# Interface mutations in a minibinder against a PF11372 domain protein

The starting design was a helical minibinder of 78 residues, modelled with its first and third helices and an intervening loop resting against a PF11372 domain protein from Bacillota. The structures and binding effects described here, however reasonable they seem, were computed and not measured.

Target sequence: MQTITKHELQKMGFGPSQSADIVRRAKIYLVNKGYGYYSSKRLGRVPLSSVEHILGFPIDTKELEEKHHHA

Starting design: PPLSLRERMAKAVAQFAVRYEQGKAAAREAIAEIERESGGEMHPLSIEQLLWLYDLFAGDPEDRRLLERYMAEERRRQ

Structure prediction before any mutation:
Amino acid sequence: MQTITKHELQKMGFGPSQSADIVRRAKIYLVNKGYGYYSSKRLGRVPLSSVEHILGFPIDTKELEEKHHHA
Amino acid sequence: PPLSLRERMAKAVAQFAVRYEQGKAAAREAIAEIERESGGEMHPLSIEQLLWLYDLFAGDPEDRRLLERYMAEERRRQ
């Protein structure tokens, strides 16, 4: 299962406040689906699919890993 | 080269926002177009979700400029 943090969202171009808001909404969504684990304020890593759901757009893993790649 | 996620989102949000000024029916048409362009792998977008995305972009100076540019382009297409 792929996961994402606010720091990785910032690397994709979102601002610090925007990135925190995205993760917060993803956690609320996960809690509402029955995943009470995500109610913890200490958790900063959420499933990529939860962020994709919140944003409504797929996230290409290549965009998360733009720093380095091999052919 | 393909658009970044941020650029694709800003374009879609701009298209939605311009159409939402015309009413909910136009906004729903814009949503359907955005979802179709994703190849069917997107989660269904709602008016509420796109309004939240609009506020998210408007709250950051760089994203706000991008959003405003795409909205101006969309208005010229109308």

From binder helix 1, L5, R6, M9 and A12 covered a target patch formed by G13, F14, L55 and F57. Binder loop residues M42, H43 and L45 lay along target H53, G56 and F57. From helix 3, Q49 hydrogen-bonded to the backbone of target H53 and I54, while W52, L53 and L56 together covered target Q18, I22, R25, I54 and L55. Binder D60 and D63 also met target Q18.

Each trial mutated the best binder so far, called the parent, and was judged against it.

## Trial 1: P44F

P44F came out far behind in the prediction. The binder's loop proline had made no consistent target contact, yet the mutant could not be placed reliably on the target. Losing proline's backbone restraint may have unsettled this parent's loop, though the contacts offered no explanation.

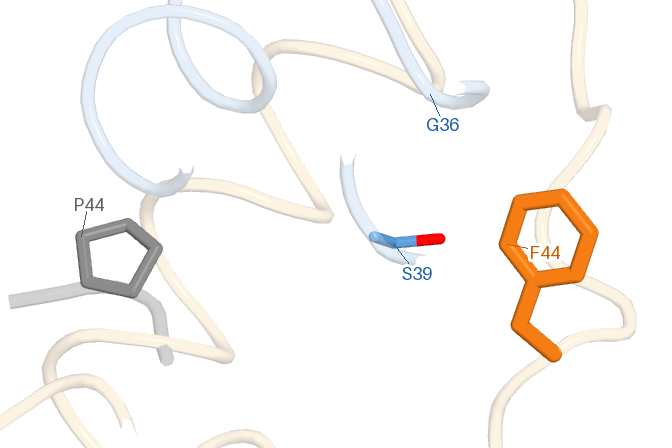
P44F with the old binder overlaid on the new pose, showing the old side chain in gray, the new one in orange and target G36 and S39 in blue. Dashes in these pictures mark polar contacts in a single prediction; the text follows the consensus of the predictions, so the two can differ.

## Trial 2: L56H

By the model, L56H was much less likely to bind. In binder helix 3, L56 had rested against target Q18 and I22 and hydrogen-bonded to Q18 through its backbone. The mutant had no dependable binding mode, suggesting that a polar ring was a poor substitute for leucine beside the nonpolar I22.

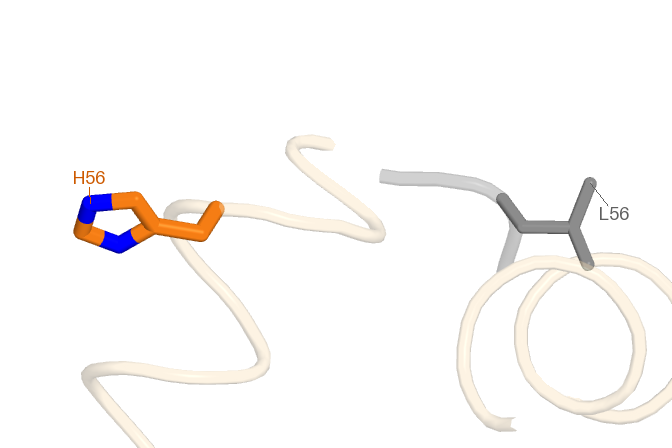
L56H with the old binder overlaid on the new pose and no target residue near enough to draw.

## Trial 3: H43K

H43K was greatly inferior by the score. Binder loop residue H43 had both packed against target H53 and hydrogen-bonded to it, whereas lysine left the complex uncertain. A flexible, positively charged chain probably could not reproduce the fit of the compact ring.

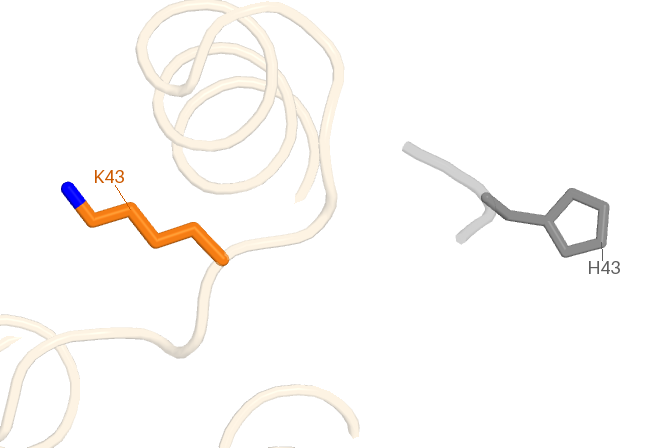
H43K with the old binder superposed on the new pose and no target residue within drawing range.

## Trial 4: R8K

R8K came out ahead in the prediction and became the parent. In binder helix 1, R8 had only grazed target F57, P58 and E63, and K8 grazed F57 alone. Lysine kept the positive charge with a smaller end group, which may have suited the interface rim, but such faint contacts did not explain the gain.

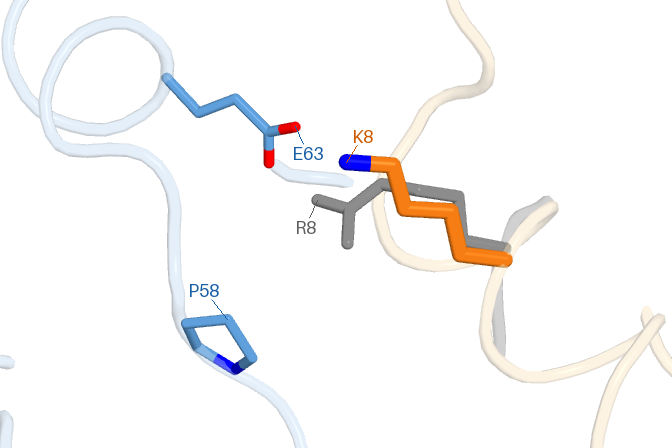
R8K beside target P58 and E63.

## Trial 5: R6V and L56F

Together, R6V and L56F fell far behind in the prediction. In the parent, R6 of helix 1 lay against target G13 and F14 and hydrogen-bonded to the G13 backbone, while L56 met target Q18 and I22. The double mutant had no trustworthy placement. Valine cannot make arginine's side-chain hydrogen bonds, and phenylalanine may have crowded the leucine site, but the two effects could not be separated.

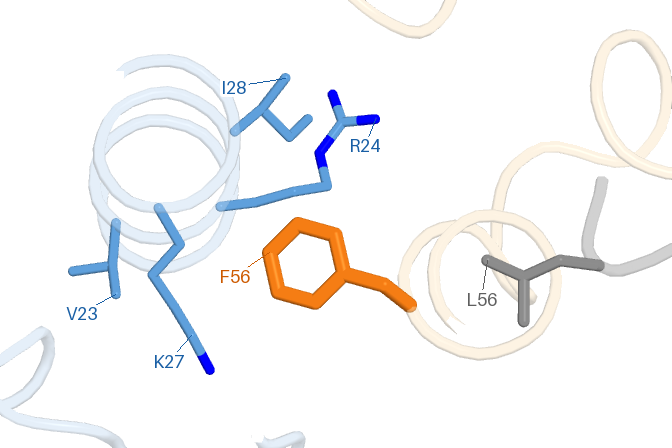
L56F with target V23, R24, K27 and I28, the old binder overlaid on the new pose.

## Trial 6: E41F

E41F was inferior by the score. The binder's loop glutamate had merely brushed target P58. Phenylalanine packed against target F57 and P58, and binder L5 gained contacts with target M12 and I59. The added packing did not account for the setback; perhaps a charged, well-solvated residue suited this edge better.

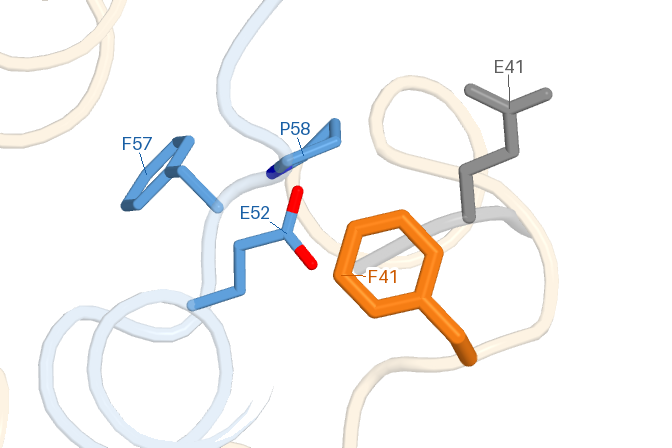
E41F with target E52, F57 and P58, the old binder overlaid on the new pose.

## Trial 7: Q49T

The model rated Q49T less likely to bind. From binder helix 3, Q49 had hydrogen-bonded to the backbone of target I54, which threonine scarcely reached. Binder L53 also lost its contact with target L55, although binder W52 gained a hydrogen bond to target D21. Threonine is polar but was probably too short to bridge the gap.

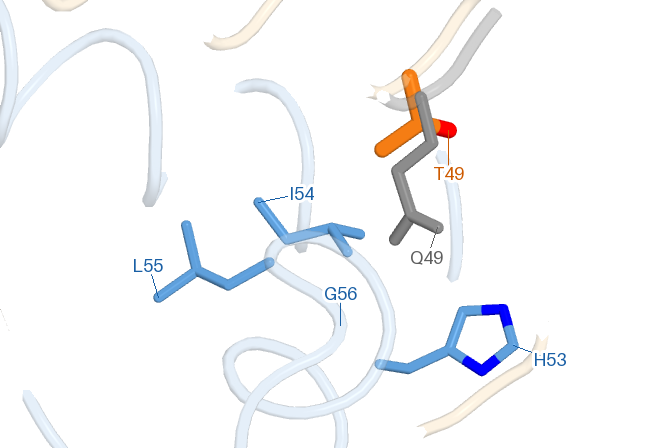
Q49T beside target H53, I54, L55 and G56.

## Trial 8: Q49V

Q49V finished far behind the parent in the prediction. Valine has no side-chain group to replace glutamine's hydrogen bond to the target I54 backbone, and no convincing complex emerged. Because valine resembles threonine in size and branching, its poorer result suggested that polarity mattered here as well as reach.

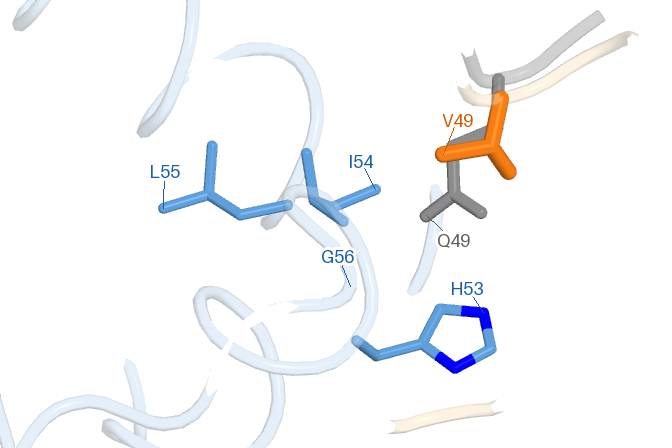
Q49V with target H53, I54, L55 and G56.

## Trial 9: A12V

By the score, A12V was far inferior. Both alanine and valine touched target F57 from binder helix 1, but the mutant lost the packing of binder H43 against target H53 and of binder L53 against target L55. The extra bulk may have acted as a wedge at a tight spot, loosening the fit elsewhere.

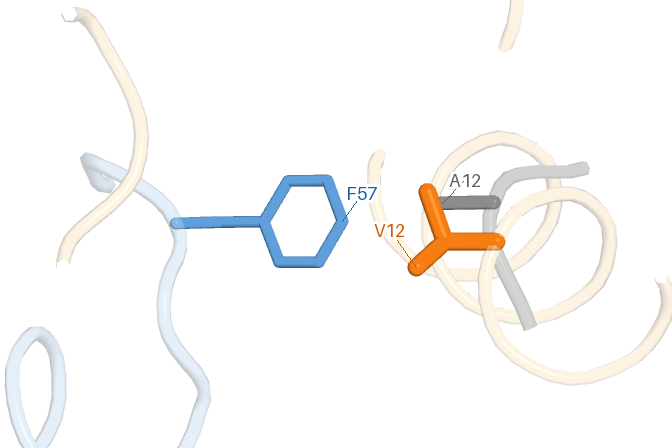
A12V beside target F57.

## Trial 10: M9L

M9L came out behind in the prediction. Leucine in binder helix 1 met the same target residues as methionine, namely F14, L55 and F57, and binder L5 added contacts with target M12 and I59. No lost contact explained the result. Possibly the unbranched, flexible methionine followed this hydrophobic surface more closely.

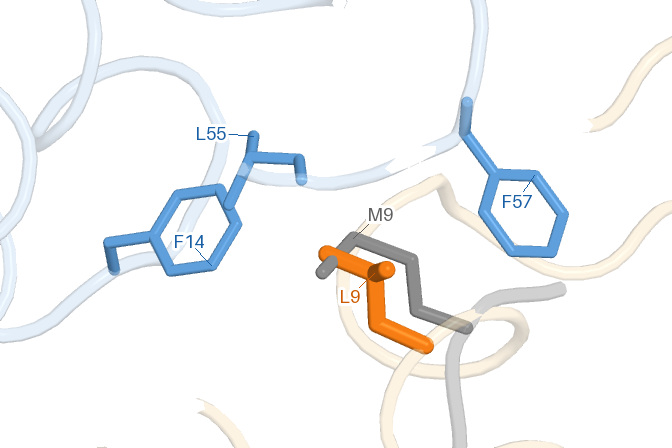
M9L among target F14, L55 and F57.

## Trial 11: R6Y and W52Y

With R6Y and W52Y, the design was much less likely to bind, by the model. Binder R6 had engaged target G13 and F14, and W52 in helix 3 had spanned target I22, R25 and I54. The mutant's position on the target was unresolved. Tyrosine lacks both arginine's charge and tryptophan's breadth, so either mutation, or both, could have been responsible.

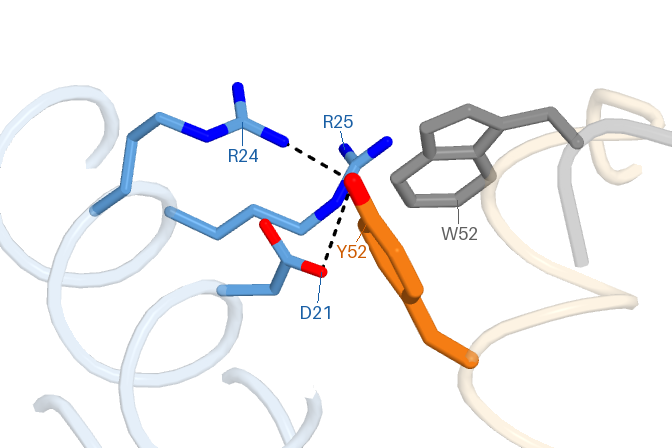
W52Y with target D21, R24 and R25, the old binder superposed on the new pose.

## Trial 12: Q49Y

Q49Y proved far inferior by the score. Where binder Q49 had hydrogen-bonded to the target I54 backbone, tyrosine gave no reliable arrangement. Its rigid ring was probably too large to put a hydroxyl where the amide had been. The R8K design remained the parent.

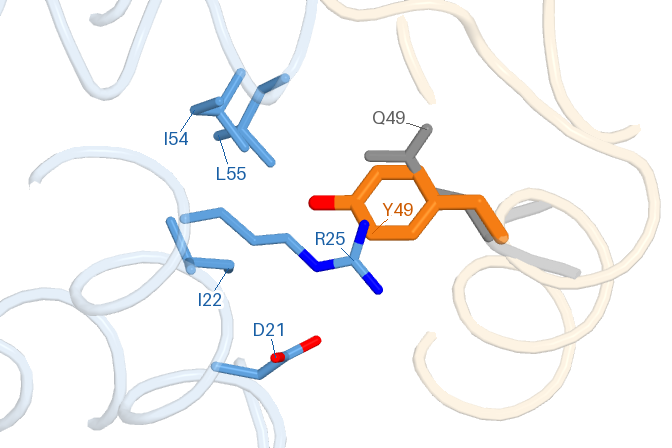
Q49Y with target D21, I22, R25, I54 and L55, the old binder overlaid on the new pose.

## Trial 13: M42V and L45E

The pair M42V and L45E was superior by the score, and both mutations joined R8K in the parent. In the binder loop, V42 kept methionine's contact with target F57. L45 had packed against target G56, whereas E45 only skimmed target H53, and binder H43 stopped packing against that histidine. A compact valine and a more water-compatible glutamate may have let the loop settle better, but neither could be credited alone.

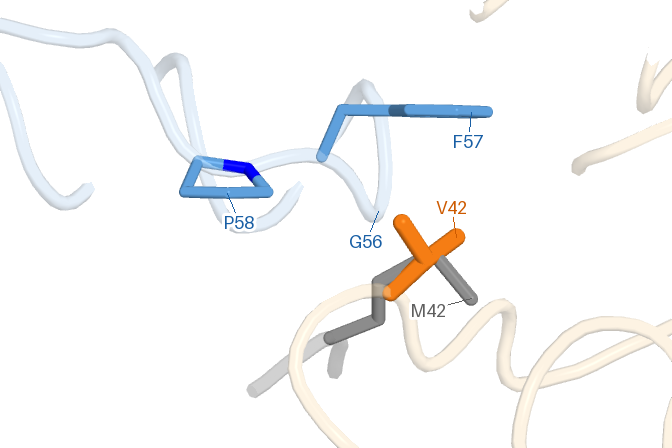
M42V beside target G56, F57 and P58.

## Trial 14: E45S

E45S trailed the new parent by a wide margin in the prediction. The light touch of binder E45 on target H53 gave way to no persistent contact, and a salt bridge between binder E48 and target R25 disappeared. The small direct loss suggested an indirect cause, perhaps a shift of the loop and neighbouring helix around the short serine.

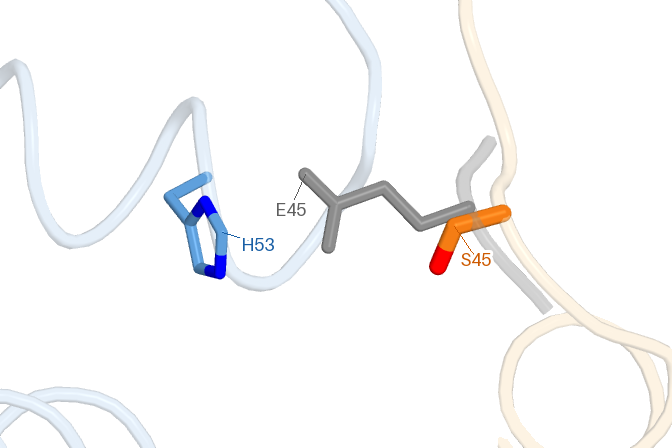
E45S with target H53.

## Trial 15: L56V

L56V made binding much less likely, by the model. Valine still touched target Q18 but lost leucine's backbone hydrogen bond to it and no longer reached target I22. Binder R6 also lost its hydrogen bond to target G13 and its packing against F14, and binder E48 lost its salt bridge to target R25. The shorter side chain, which is also less favorable in helices, apparently disturbed the seating of both interface helices.

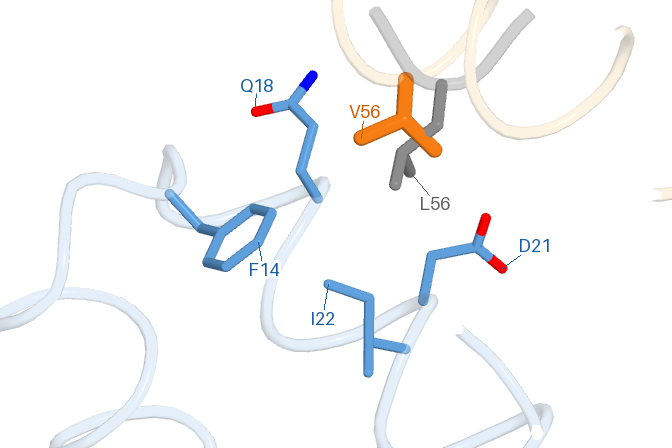
L56V among target F14, Q18, D21 and I22.

## Trial 16: P44F

P44F, made on the parent carrying R8K, M42V and L45E, came out ahead in the prediction and was retained. Binder P44 had only brushed target G56, whereas phenylalanine packed against G56 and F57. Binder E45 now rested against target H53, while binder A12 lost contact with target F57.

The ring plausibly suited the exposed backbone at glycine and its aromatic neighbour. Since the same mutation had fallen far behind in trial 1, its benefit evidently depended on the intervening changes, most likely those flanking it in the loop.

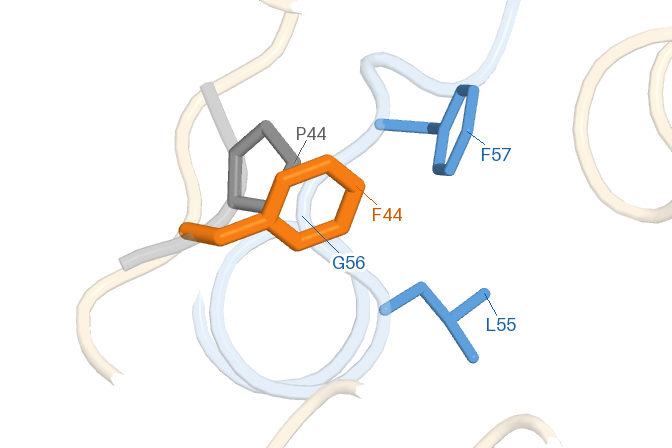
P44F beside target L55, G56 and F57.

## Trial 17: W52Q and D60S

Combining W52Q with D60S gave a design far inferior by the score. Binder W52 had covered target I22, R25, I54 and L55, whereas Q52 made only a hydrogen bond from its backbone to R25. In a binder loop, S60 did not sustain aspartate's contact with target Q18. Binder L56 gained packing against target D21, and binder E45 lost it against target H53. Removal of the broad indole ring was a likely cause, although its share was not isolated.

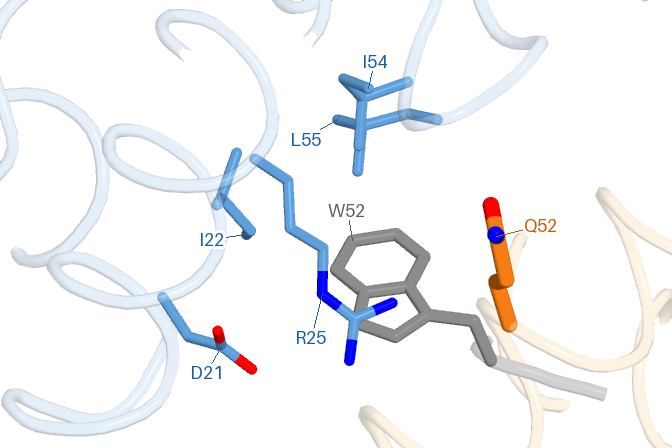
W52Q with target D21, I22, R25, I54 and L55.

## The best design and what the predictions favored

The best design was that of trial 16, carrying R8K, M42V, P44F and L45E. It came out far ahead of the starting design in the prediction, with a confidently modelled interface that included a hydrogen bond between the backbones of binder H43 and target G56.

Final design: PPLSLREKMAKAVAQFAVRYEQGKAAAREAIAEIERESGGEVHFESIEQLLWLYDLFAGDPEDRRLLERYMAEERRRQ

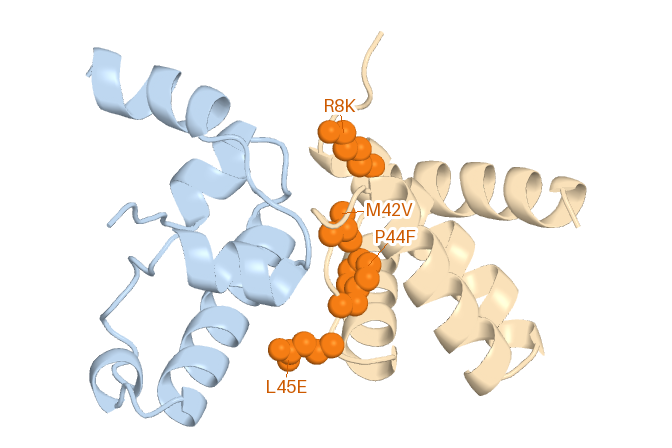
The final complex, with the target in pale blue, the binder in pale orange and the side chains that differ from the start as orange spheres.

The predictions favored closely fitted hydrophobic side chains over target F14, I22, I54, L55 and F57. On the binder, that meant flexible methionine at position 9, small alanine at 12 and leucine at 56. Glutamine at 49 offered the reach and polarity to hydrogen-bond to the target backbone. The broad ring of binder W52 and the hydrogen bond from binder R6 also appeared to carry the interface, although both were changed only in double mutants.

Along target H53 to P58, the favored binder loop ran E41, V42, H43, F44 and E45, with nonpolar residues facing target F57 and glutamates at either end. Phenylalanine at 44 helped only once K8, V42 and E45 were present. The predictions argued against β-branched residues at binder positions 12, 49 and 56, polar rings at 49 and 56, lysine at 43 and serine at 45. They also gave no automatic reward for extra hydrophobic contact, as phenylalanine at 41 showed.